Substitutions in a minibinder against pyridoxamine 5'-phosphate oxidase

The surface this binder covers, on pyridoxamine 5'-phosphate oxidase from Nitrososphaeria, combines a largely hydrophobic helical patch with neighbouring strands and loops that carry basic and aromatic side chains. All structures and outcomes here come from computation, and none has been measured.

Target sequence: MNVENFPFENASYINLETYRKNKQGVRTPVWFVSKNDNIYVVTRENTGKVKRIRNNNEVKIAKCDFRGKVKGPWITARAHIIEQESKEILELRNKKYGFKAKLANLFTLTKGNYVVIAIQI

Starting binder, 72 residues in three helices: DPAFERLQNEFVDVLDASHPNDKVLAKLEKQIAATKIAYQASKDPRRKARLQRRLTRLQRRYMRRARALAAQ

Computed backbone of the complex, before any changes:
Amino acid sequence: MNVENFPFENASYINLETYRKNKQGVRTPVWFVSKNDNIYVVTRENTGKVKRIRNNNEVKIAKCDFRGKVKGPWITARAHIIEQESKEILELRNKKYGFKAKLANLFTLTKGNYVVIAIQI
Amino acid sequence: DPAFERLQNEFVDVLDASHPNDKVLAKLEKQIAATKIAYQASKDPRRKARLQRRLTRLQRRYMRRARALAAQ
């Protein structure tokens, strides 16, 4: 049986590092889902991480615990913002995080208010 | 209401961040979900305003607890 080599398959969280215009890194522990070796993060459009990615799409990610303590190597990747609704990504998130995802959906799925960050390693 | 919308955005940011399975957060999550559902269903402006205030108080308590747990 082939073992999946994707380094985030069994992780609950990633630390997502995005950059201000002055190149200062901002680390945010986030939920994520994986699909076809890409990472997807659901968040509201009016967050700092989305603004930073729109200005600079280079990011770094690493496995982490809930506090953001890094549990694996940092990987440089490219991120882009998907403006369209992604029902498949939301379903993967619901399955992964259970009731907490249902709660987040009550607040995230307001029309036109959420985006998906696609992270390509 | 801009202040309320900013709070909703802040609350979602906290929900999207990693945090532990914590019993205080879990109780608040259930209370917030029930209050949000009631708020969305309410047609009476006075009841809707009361539900909005309750939602705001619960969300602030949630964010305070979640941030404290992340700082430990």

Initially, binder F11, V12, L15, I32 and L55 lie against the patch around target L103 and F107, while binder N9 and D16 reach target R44 and R93. Each round alters the best design so far and is compared with it. Substitutions always refer to the binder.

Q: What follows from N9→D in helix 1 and A70→R in helix 3?

A: The design ranks far higher, and both are kept. Binder D9 replaces a hydrogen bond to target R44 with a salt bridge, while R70 rests against target F66 and R67, where alanine only grazed R67. Charge pairing and longer reach could each help.

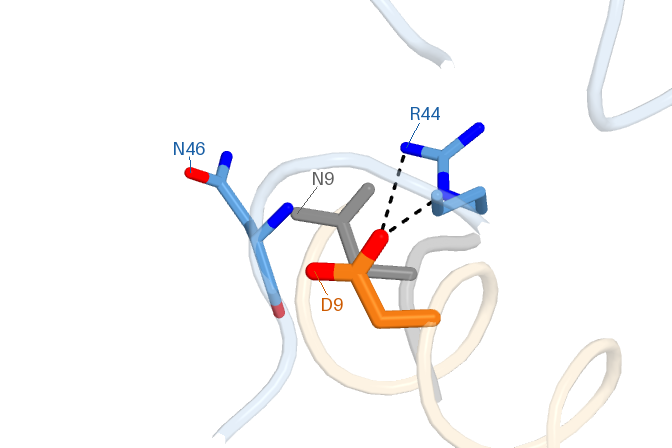
N9→D near target R44 and N46, with the old side chain gray, the new one orange and target residues blue. Dashes in these pictures mark polar contacts in a single prediction; the text follows the consensus of the predictions, so the two can differ.

Q: How do H19→D, in the first loop, and L55→I, in helix 3, fare?

A: Binding is predicted to be tighter, so both carry forward. Position 19 stays against target F66, and 55 against target F107. The backbone hydrogen bond to target K100 passes from residue 19 to binder S18, hinting that the loop settles differently.

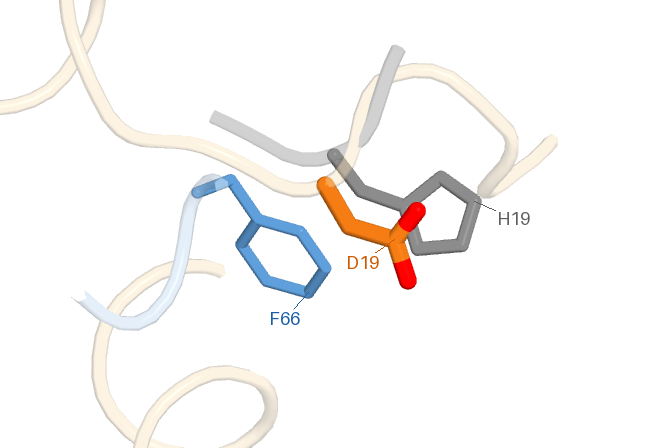
H19→D beside target F66.

Q: What about K30→I and I32→N in helix 2?

A: The variant ranks far lower and is dropped. Binder K30 lay against target F99, and I32 against target L103 and F107. The new complex cannot be placed reliably, but a polar amide probably suits that hydrophobic patch poorly.

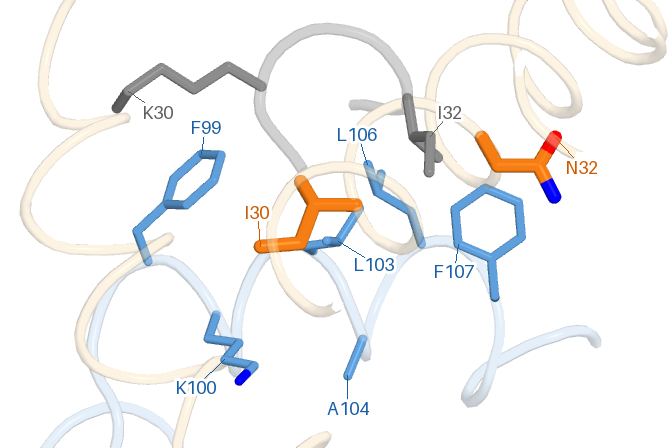
I32→N and K30→I overlaid on the earlier pose, near target F99, L103 and F107.

Q: What happens with D13→K in helix 1 and D19→V in the loop?

A: The pair is expected to reduce affinity sharply and is discarded. Position 13 loses its salt bridge to target K49, binder D9 loses its own to target R44, and V19 leaves target F66. Lysine may be repelled by this basic region, though valine could share the blame.

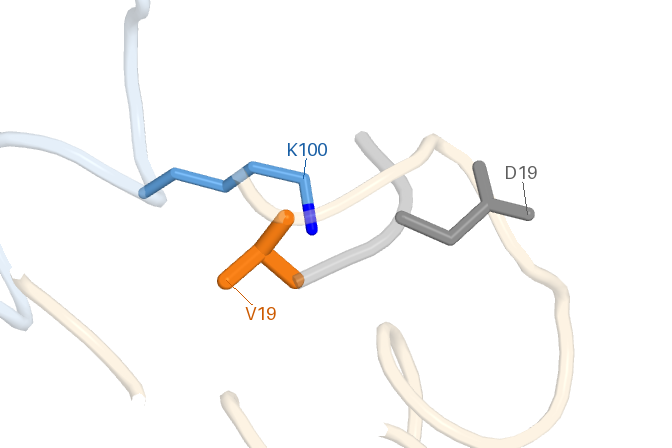
D19→V near target K100, with the old binder overlaid on the new pose.

Q: How does L15→Q in helix 1 do alongside Q72→L at the C-terminus?

A: It ranks far lower, and neither stays. Binder L15 nestled against target K100, L103 and A104, while Q72 made a backbone hydrogen bond to target R67. No dependable pose emerges; losing leucine's hydrophobic contact seems the likelier cause.

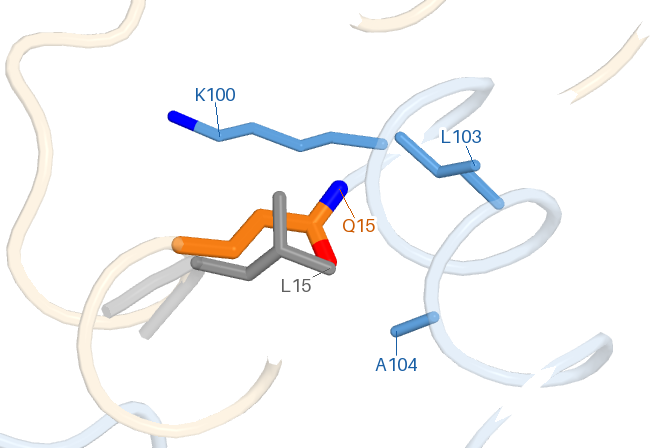
L15→Q overlaid on the earlier pose, near target K100, L103 and A104.

Q: What does R70→F in helix 3 do alone?

A: Much weaker binding is predicted, so arginine remains. Phenylalanine contacts target R67 but gives up target P29 and F66, and binder Q72 loses its hydrogen bond to R67. The rigid ring may fit this loop badly.

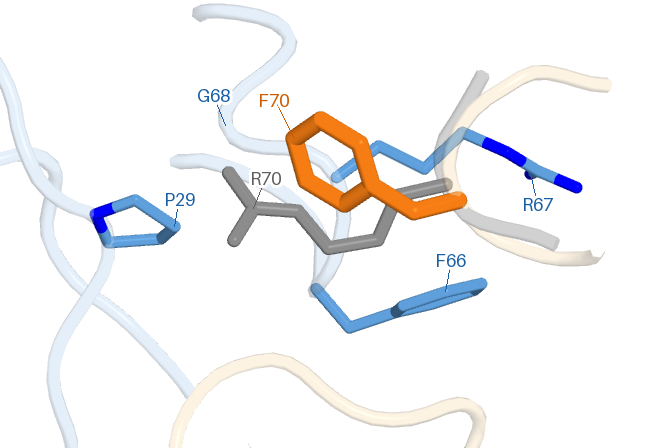
R70→F among target P29, F66, R67 and G68.

Q: What if helix 3 takes I55→L and R70→A?

A: The ranking is essentially unchanged, and the best design so far stands. Binder L55 only brushes target F107, and A70 only brushes target F66 and R67. Arginine thus seems dispensable, suggesting that phenylalanine's cost came from the ring itself. Since both substitutions restore starting residues, binder D9 and D19 together appear sufficient for the earlier gains.

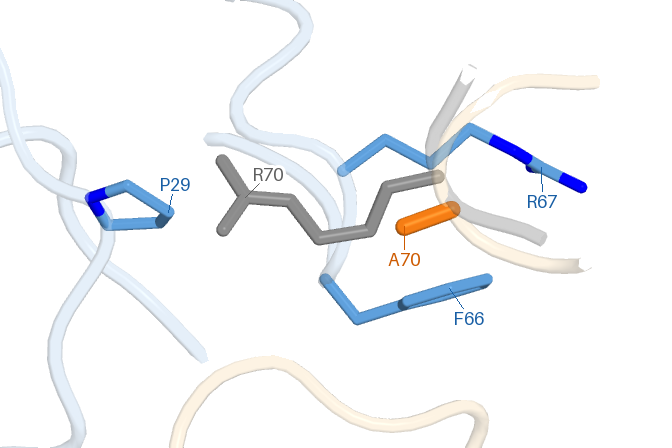
R70→A near target P29, F66 and R67.

Q: What comes of L15→E in helix 1 with Q40→F in helix 2?

A: The design ranks far lower and is set aside. Binder Q40 had little contact with target L106, whereas L15 was well engaged. The new pose is uncertain, but burying a carboxylate beside target L103 and A104 is plausibly costly.

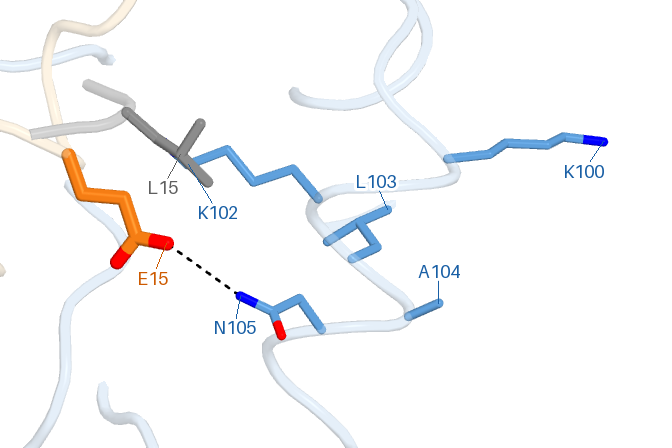
L15→E near target K100, L103 and A104.

Q: How do A17→L in helix 1 and A33→L in helix 2 compare?

A: They are expected to reduce affinity and are not kept. Binder L17 still meets target P29, and L33 extends from target F99 to L103 and L106. Despite that added contact, binder V12 loses target R44 and salt bridges rearrange, so the bulk may shift the binder.

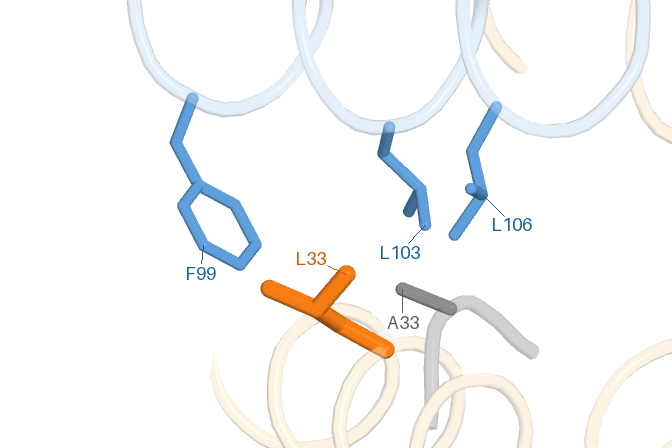
A33→L against target F99, L103 and L106.

Q: What is the effect of F11→L in helix 1 and L69→V in helix 3?

A: Predicted affinity is about the same, and the best design so far is retained. Position 11 moves from target F107 to T108, while binder L15 picks up F107, perhaps compensating. Position 69 keeps its hydrogen bond to target R67, which uses the binder's backbone.

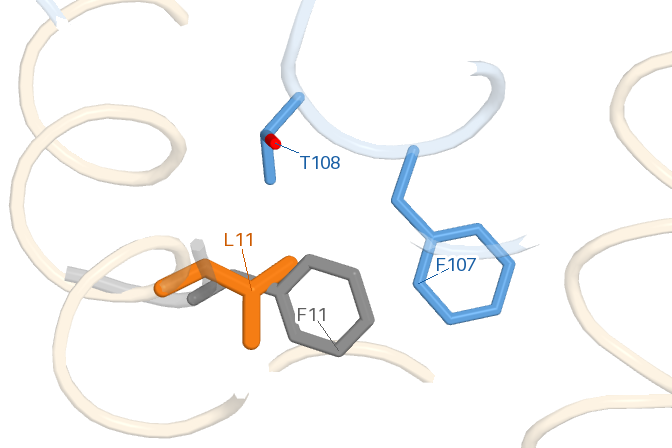
F11→L beside target F107 and T108.

Q: And L15→Y with A17→I, both in helix 1?

A: The variant is predicted to bind far more weakly and is abandoned. Binder Y15 hydrogen-bonds to the backbone of target K100 and reaches F107 but leaves L103, while I17 adds target V30. Binder S18 and E29 lose contacts with K100, suggesting that the larger side chains displace their neighbours.

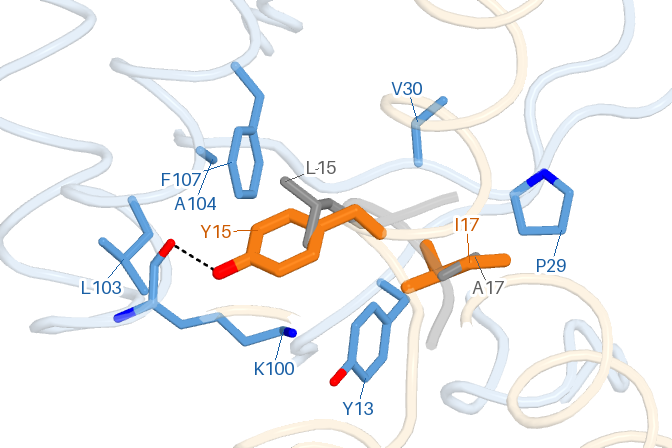
L15→Y and A17→I among target P29, V30, K100, L103, A104 and F107.

Q: Where do V12→P and L15→F in helix 1 lead?

A: They rank far lower, and both are rejected. Binder V12 lay against target R44 and F107, near L15's site; the variant has no trustworthy placement. Proline may disrupt the helix, and phenylalanine may crowd the space that leucine filled.

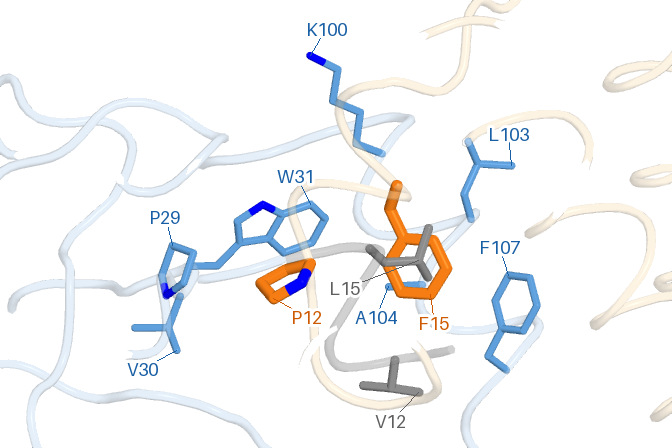
L15→F and V12→P near target W31, K100, L103, A104 and F107.

Q: How does helix 2 respond to K36→P and Q40→A?

A: Weaker binding is predicted, so neither carries forward. Binder P36 retains target F107 but loses L106, and A40 gives up a marginal contact with L106. Proline lacks both lysine's long aliphatic stem and a backbone amide hydrogen, so packing and helix shape may suffer.

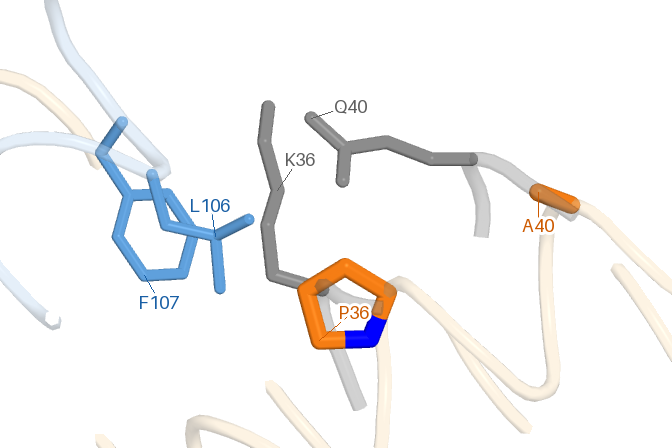
K36→P and Q40→A near target L106 and F107.

Q: What results from D9→Y in helix 1 and D19→Y in the loop?

A: The design ranks far lower and is dropped, with no reliable pose. Binder D9 paired with target R44, and D19 touched target F66. Tyrosine cannot form that salt bridge, and added bulk at either site could also hurt.

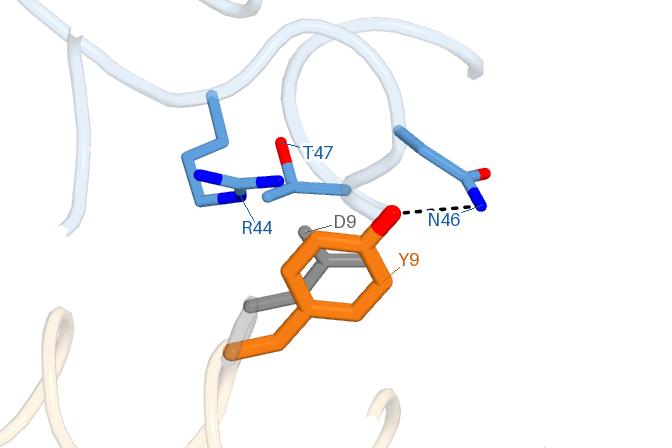
D9→Y near target R44, N46 and T47.

Q: What about A17→W in helix 1 and S18→M in the loop?

A: A large drop in affinity is expected, and both are discarded. Binder A17 sat against target P29, and S18 hydrogen-bonded to target K100. The new arrangement is unresolved, but tryptophan may not fit, and methionine lacks serine's hydroxyl.

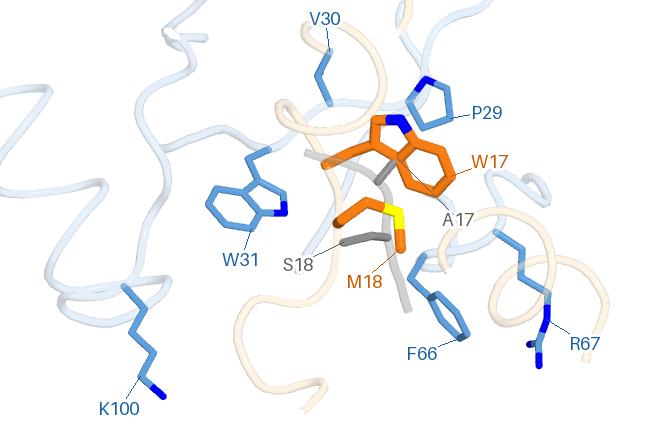
A17→W and S18→M near target P29, W31, F66 and K100.

Q: What does D16→E in helix 1 do alone?

A: It is expected to enhance affinity and is kept. Binder E16 preserves the backbone hydrogen bond and side-chain contact with target W31, leaves V30, and forms a salt bridge with target R93. Aspartate made that bridge in the starting design but not in the best design so far, so the extra methylene probably brings R93 back within reach.

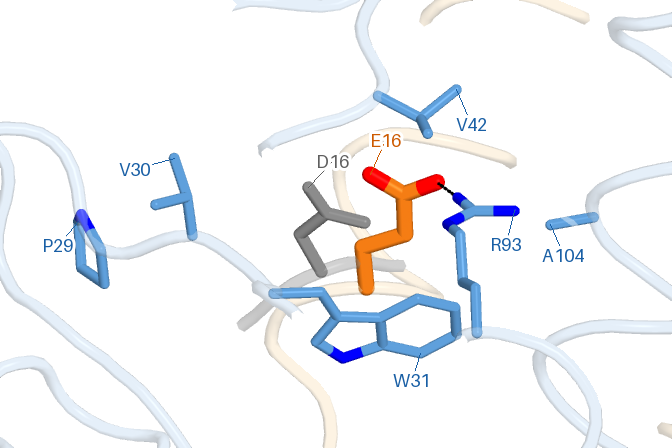
D16→E among target P29, V30, W31, V42, R93 and A104.

The overall best design carries N9→D, D16→E, H19→D, L55→I and A70→R. It ranks far higher than the start, and its interface is predicted with confidence.

Final sequence: DPAFERLQDEFVDVLEASDPNDKVLAKLEKQIAATKIAYQASKDPRRKARLQRRITRLQRRYMRRARALRAQ

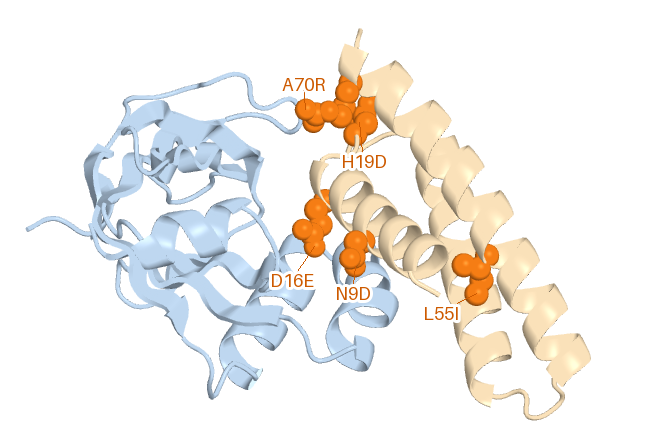
The whole final complex, with the target pale blue, the binder pale orange and side chains that differ from the start as orange spheres.

The predictions favor a hydrophobic centre bordered by acidic side chains. Binder L15, I32 and, more flexibly, F11 cover the patch around target L103 and F107, with the stem of K36 against target L106. Binder D9 and D13 pair with target R44, E16 with target R93, and E29 with target K100. Glutamate at 16 is the only gain isolated by a single substitution. In the loop, binder S18 hydrogen-bonds to target K100 and D19 lies against target F66. Position 70 appears to accept arginine or alanine, but not phenylalanine.

The predictions argue against polar or aromatic replacements for binder L15, bulk at 17, proline within the contacting helices, and removing acids that face the target's basic residues. These cautions rest on paired substitutions, so each position's share remains an inference.